The target was a protein-tyrosine phosphatase from Actinomycetes, or possibly one domain of it. Its site comprised a hydrophobic patch on the strands, the flanking helices and loops near the N-terminus. The binder was a nanobody, numbered here sequentially along its chain. All structures and binding effects below were computed, and none was measured.

Target sequence: MNTLGEADPGTTPFRVCFVCAGNICRSPMAESVFTDLVAAAGLERVVEVSSAGTGDWHVGEHADHRTVTALRAHGHDATAHRAKQFDPDRFDSYDLVVALDRSHERILRAWAGNDADRSKVHLLLSFDSTSGTRDVPDPYYSDAQMFETVLGMIDHACRSLFHQLEPALTQGATP

Starting nanobody: EVQLVESGGGVVQPGGSLRLSCVASRITSRLYYMAWYRQTPGNQRDWLATIFGDDIINYADSVKGRFTVSRDNAKNTVYLQMNSLRPEDTALYYCRDQIRGYWGQGTLVTVSS

Predicted structure:
């Protein structure tokens, strides 16, 4: 424990939470993709990945079967996912809170109880310099092609975010 | 291991200025996600500012307009320029690596007439 009563450096993972509305379509995709990027780099011990929704109407449910199908087709497994609501009183559980669209961003920023917590909130597509849009569309009322399109957008942005974070995540991991 | 060392603290009169430095040792990559905090005895650390990525900088309302964060990646250093200092800015000032959770040991700023 350091002089400020916090855990020693290197024992606390970097904690990322992806947030959409229901936590059954878009944010489970982001969680699954980012988790697998972390795993492929050997960084499971230094990064903790989660997802949540701004709403509570799907809490406890599996990810949407179309999300699971799209992810599986691209080598990811979200079958263990259970939807949960983002807890505004637990912003201190995260270092980075990534909103899938501007409506999620606005809600999260309004929920943040202080400037420090508000500063953690970012748009997913803001990490993708090639994106022509700021919002990941909600595929819920659409077809399988939209789920594939949304997954592609999420994958590209998650890879960009991961590559931007990776040099700092690997610093000091060498023996 | 990463070590963060703050410096530049001291005693200054109200209305004065100080520049704090946070030098990171043993970092071979840029300082991607760094923050400044301060602490008074018996209180929790107060977040002051964050620098994220290339140019995303956020400030606490209490210091916005008076404090400026900057970064010199060639020197592995983050700065906190503090202007228009007030007695309530008296505190121990810390930098933090937000990705790895490392804290510096702090540098004391005292604002008094």
């Amino acid at each position: 424990m350091n002089t400020l009563g916090e855990a020693d450096p290197g024992t606390t993972p970097f904690r990322v939470c992806f947030v959409c509305a229901g936590n059954i379509c878009r944010s489970p995709m982001a969680e699954s993709v980012f988790t697998d990027l972390v795993a492929a780099a050997g960084l499971e011990r230094v990064v903790e990945v989660s997802s949540a929704g701004t709403g509570d109407w799907h809490v406890g449910e599996h990810a949407d079967h179309r999300t699971v199908t799209a992810l599986r087709a691209h080598g990811h497994d979200a079958t263990a996912h259970r939807a949960k609501q983002f807890d505004p009183d637990r912003f201190d559980s995260y270092d980075l809170v990534v909103a899938l669209d501007r409506s999620h961003e606005r809600i999260l920023r309004a929920w943040a109880g202080n400037d420090a917590d508000r500063s953690k909130v970012h748009l997913l597509l803001s990490f993708d310099s090639t994106s022509g849009t700021r919002d990941v569309p909600d595929p819920y009322y659409s077809d399988a092609q939209m789920f594939e399109t949304v997954l592609g957008m999420i994958d590209h942005a998650c890879r960009s975010l991961f590559h931007q974070l990776e040099p700092a995540l690997t610093q000091g991991a060498t023996p | 291991e990463v070590q963060l060392v703050e410096s530049g603290g001291g005693v200054v009169q109200p209305g004065g200025s100080l520049r704090l430095s946070c030098v990171a040792s043993r970092i071979t990559s840029r300082l991607y996600y760094m923050a400044w905090y301060r602490q008074t005895p018996g209180n929790q650390r107060d977040w002051l500012a964050t620098i994220f990525g290339d140019d995303i900088i956020n400030y606490a309302d209490s210091v916005k307009g008076r404090f400026t964060v900057s970064r010199d990646n060639a020197k592995n250093t983050v700065y906190l320029q503090m202007n228009s200092l007030r007695p309530e800015d008296t505190a121990l000032y810390y930098c933090r690596d937000q990705i790895r959770g490392y804290w510096g040991q702090g540098t004391l700023v005292t604002v008094s007439s």

Each variant was built on and compared with the baseline, the best design up to that point.

The first variant combined I99F and Y102F in CDR3. I99 had nestled among target F14, L165, A168 and L169, while Y102 lay against target P9. The pair was predicted to be very harmful. No reliable binding mode emerged, perhaps because a ring fitted poorly in the isoleucine's place, though neither mutation was tested alone.

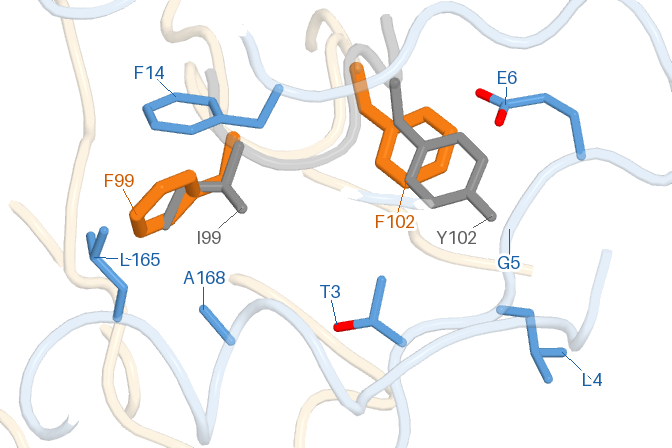
I99F and Y102F near target L4, F14, L165 and A168, with old side chains gray, new ones orange and target residues blue. Only one of the repeated predictions is pictured each time, with dashes for its possible hydrogen bonds; the discussion ignores those that don't recur across predictions.

Y33Q replaced a CDR1 tyrosine that rested on target F14 and hydrogen-bonded to the target backbone at D95. It was predicted to be severely harmful. The complex could not be modelled with confidence, suggesting that a polar amide was a poor partner for F14.

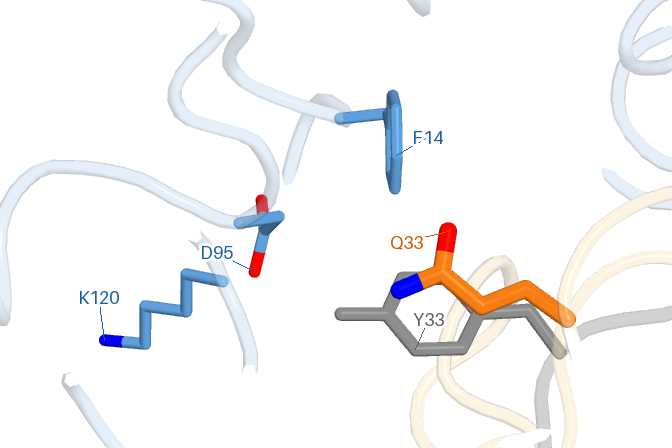
Y33Q with target F14, D95 and K120.

Next came N58E in CDR2 and R100F in CDR3. N58 had touched target S119, and R100 had met target A168 and Q171, hydrogen-bonding to the former's backbone. The predicted effect was very harmful. E58 formed salt bridges with target R109 and R118, but the nanobody shifted, F100 settled on target Q164 and L165, and CDR1 lost contacts. The new charge pairs apparently did not compensate.

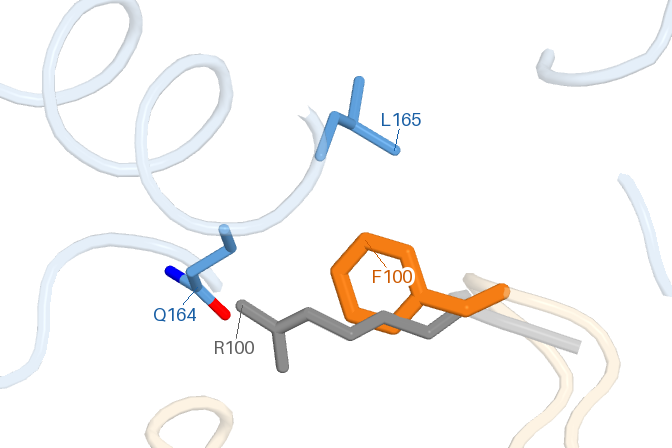
R100F with target Q164 and L165, the old binder overlaid on the new pose.

Y33L removed the ring beside target F14, while F52Y altered a CDR2 residue lying on target L96, H122 and F127. Together they were predicted to be highly harmful. No dependable pose remained; a lost hydrogen bond or a hydroxyl buried in nonpolar surroundings could have been responsible.

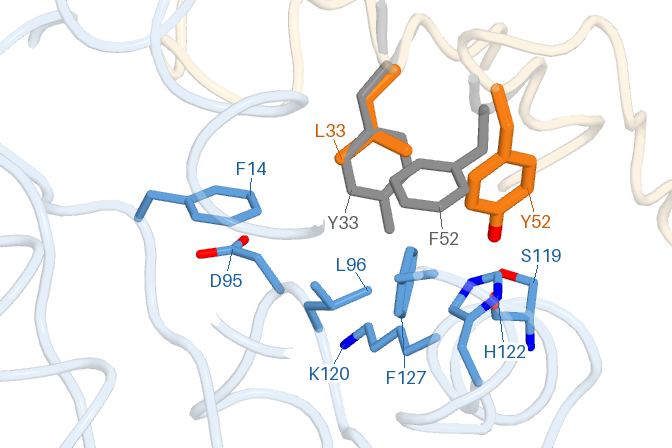
Y33L and F52Y near target F14, L96, H122 and F127, the variant overlaid on the earlier pose.

S29Y enlarged a CDR1 residue that touched only target P167. It was predicted to be helpful and entered the baseline. The tyrosine spread across target P167, A168 and Q171, probably covering helix surface that serine could not reach.

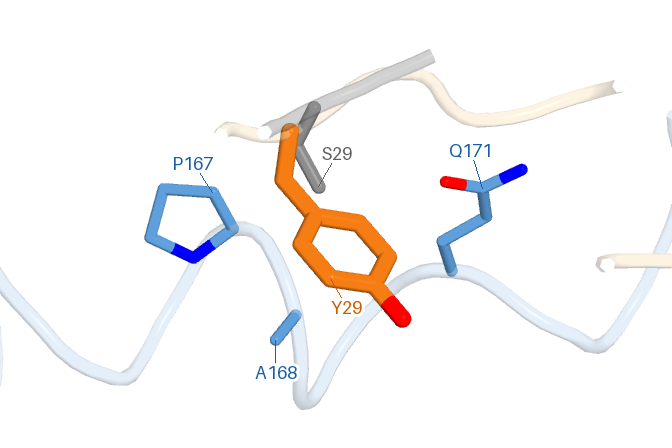
S29Y with target P167, A168 and Q171.

Y33M revisited the tyrosine bound to target F14 and D95. This mutation was predicted to be harmless, without enough benefit to be kept. Methionine held F14 but lost the hydrogen bond, so nonpolar contact seemed the more important role.

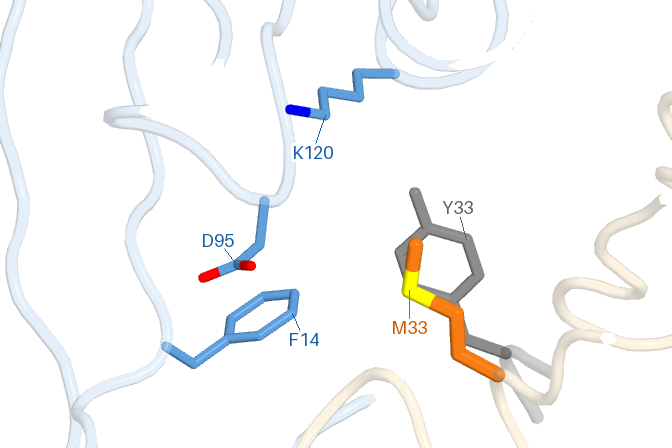
Y33M with target F14, D95 and K120.

I27N changed a CDR1 residue that grazed target Q171, and I99S shortened the one seated by target F14 and L169. The prediction was strongly harmful. N27 found no steady partner, CDR1 rearranged its bonds to Q171, and S99 scarcely reached its neighbors, probably leaving their hydrophobic surface poorly covered.

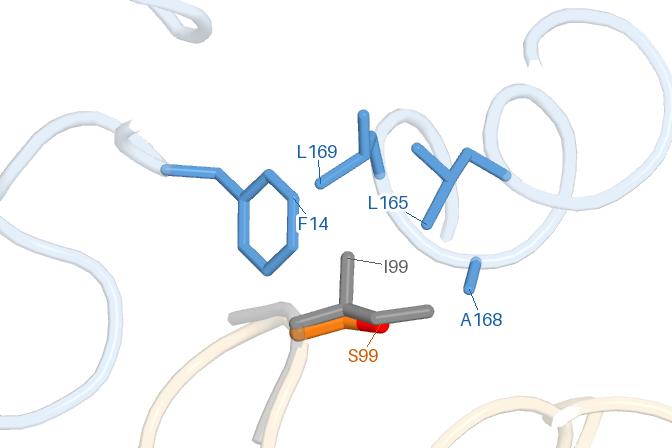
I99S with target F14, L165, A168 and L169.

Y29F removed the hydroxyl from the ring spanning target P167, A168 and Q171. That was predicted to be harmful. F29 retained only Q171, and binder R26 and T28 lost their hydrogen bonds to it. The hydroxyl may have helped position the loop, although no specific bond explained this.

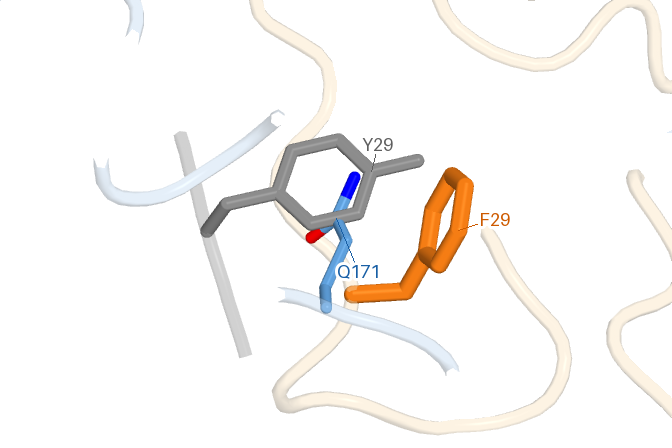
Y29F with target Q171, the old binder overlaid on the new pose.

D54E lengthened a CDR2 residue with no steady partner, and Q98T changed a CDR3 residue that brushed target F14 and D95. Predicted to be harmless but no better, they were not retained. T98 gained contact with D95 while binder I99 lost target L165, possibly an even trade.

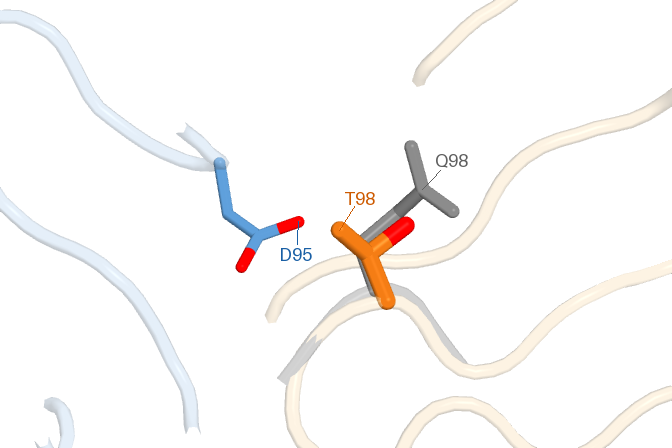
Q98T with target D95.

N58Y was paired with R100G. N58 still touched target S119, while R100 now lay on target A168 and bonded to the backbone of L169 and Q171. The variant was predicted to be harmful. Y58 hydrogen-bonded to target R109 and touched H122, but G100 only skimmed target P9 and G10. Losing arginine's hold on the helix end plausibly outweighed the gain.

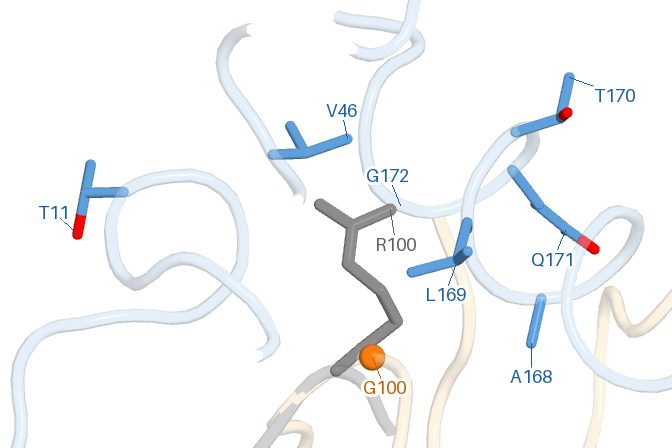
R100G with target A168, L169 and Q171.

I99N and R100L changed both CDR3 residues that gripped the target around A168 and L169. A very harmful effect was predicted. No trustworthy pose was found, perhaps because a polar group now faced hydrophobic surface and a nonpolar one faced the backbone.

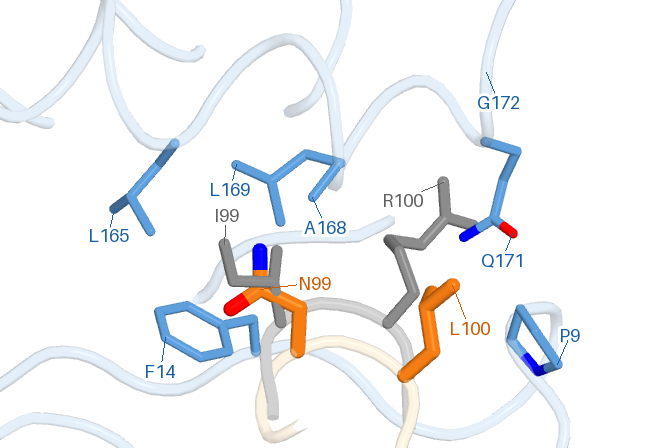
I99N and R100L with target F14, L165, A168, L169 and Q171.

R26L altered a CDR1 residue whose backbone bonded to target Q171, and Y33L again replaced the tyrosine on target F14. The combination was predicted to be harmful. L33 kept F14, but the pose moved and both L26 and binder T28 let go of Q171. Since methionine had been tolerated at 33, leucine's branched shape or the mutation at 26 may have been the cause.

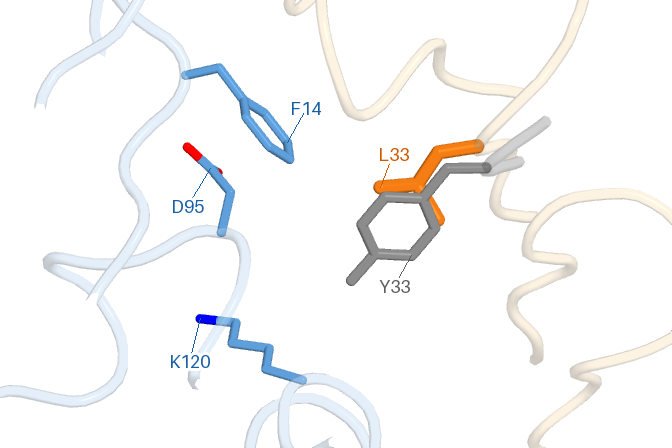
Y33L with target F14, D95 and K120.

F52I replaced the ring on target L96, H122 and F127, and N58D charged the residue beside target S119. This pair was predicted to be helpful, and both joined the baseline. D58 formed a salt bridge with target R109, and I52 kept H122 and F127. Binder Y33 reached L96, and binder I56 reached target S126 and F127. Charge pairing and closer packing may both have contributed.

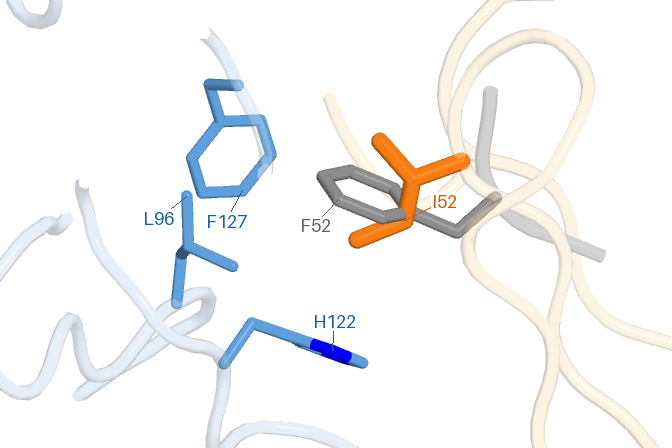
F52I with target L96, H122 and F127.

I52H and I56Q then changed the two CDR2 isoleucines covering target H122 and F127. They were predicted to be very harmful. H52 hydrogen-bonded to H122 and Q56 to target S126, yet both lost F127. Polar bonds seemed a poor exchange for hydrophobic cover.

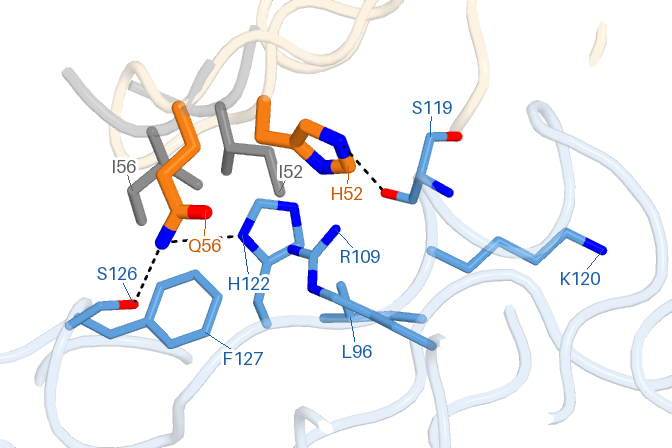
I52H and I56Q with target L96, H122, S126 and F127.

D55S removed a charge from a CDR2 residue with no steady target contact. It was predicted to be harmless, with no clear gain, and the baseline stood. The serine also found no partner, which probably explained the indifference.

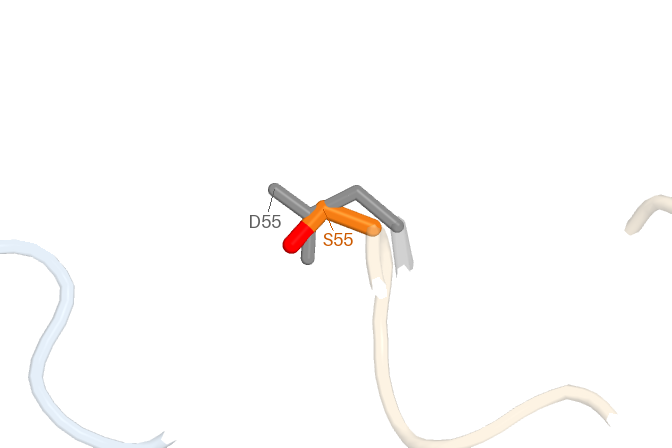
D55S, with no target residue close enough to be drawn.

D55S was then combined with Y32G, which removed a CDR1 ring lying on target Q164 and L165. The prediction was helpful, and both were carried forward. G32 made little contact, but S55 now touched target F127 and hydrogen-bonded to Q164, as did the backbone of binder D54. Binder R30 settled onto target P167 and A168. Because D55S alone had been neutral, removing the ring probably let the loops approach the helix.

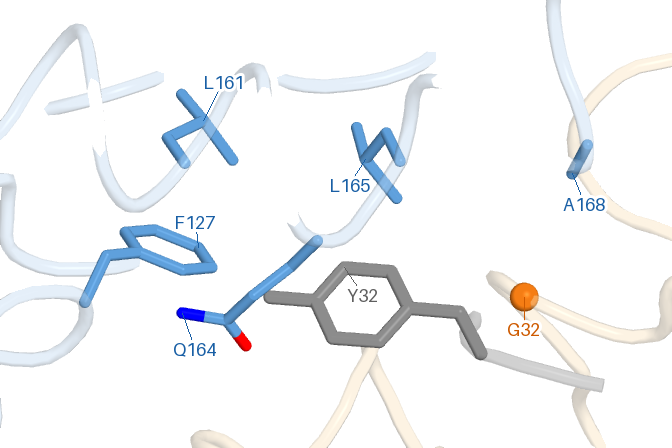
Y32G with target F127, Q164, L165 and A168.

R30S shortened the arginine on target P167 and A168, while D58N neutralized the partner of target R109. The variant was predicted to be severely harmful. S30 kept both neighbors, but N58 traded the salt bridge for a bond to the target backbone at V121, and CDR2 lost backbone bonds to target Q164. The missing charge was a plausible, though not isolated, cause.

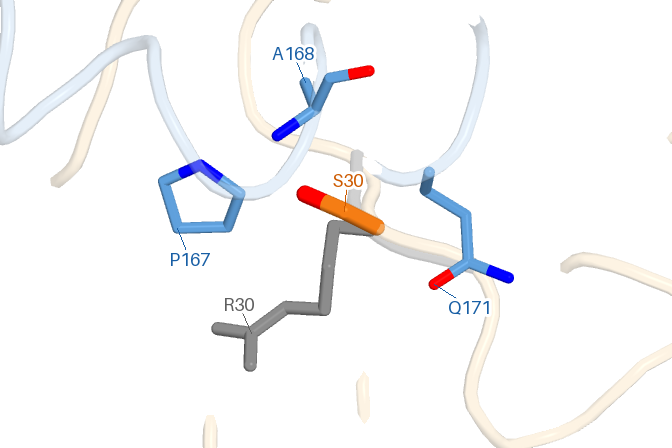
R30S with target P167, A168 and Q171.

S55W enlarged the serine bound to target F127 and Q164, and Q98H changed the residue brushing target F14 and D95. These were predicted to be harmful. H98 remained peripheral, while W55 gained contacts with target S126 and S129 but lost the hydrogen bonds to Q164. A small polar residue probably fitted better.

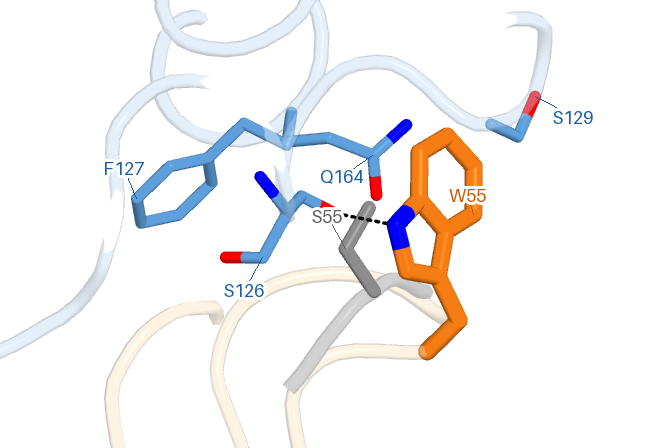
S55W with target S126, F127, S129 and Q164.

The best design therefore carried S29Y, Y32G, F52I, D55S and N58D. It was predicted to bind far better than the start, with a confidently modelled interface.

Final nanobody: EVQLVESGGGVVQPGGSLRLSCVASRITYRLGYMAWYRQTPGNQRDWLATIIGDSIIDYADSVKGRFTVSRDNAKNTVYLQMNSLRPEDTALYYCRDQIRGYWGQGTLVTVSS

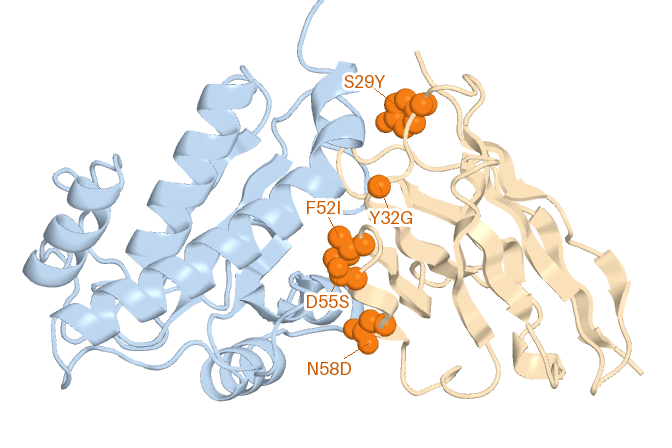
The final complex, target pale blue and binder pale orange, with side chains that differ from the start as orange spheres.

For this target, the predictions favored a hydrophobic center: binder I99 against target F14 and L169, tyrosine or methionine at binder 33 on F14, and isoleucines at binder 52 and 56 over target H122 and F127. At the rim, they favored an acidic D58 opposite target R109, and binder Y29, R30 and R100 along the target helix from P167 to Q171. Glycine at binder 32 with serine at 55 appeared to let CDR2 bond to target Q164.

The predictions argued against polar replacements in that center, phenylalanine at binder 29, bulk at 55 or 99, and loss of R100, although most of this evidence came from paired mutations. New hydrogen bonds or salt bridges were generally not expected to help when they came at the cost of established contacts.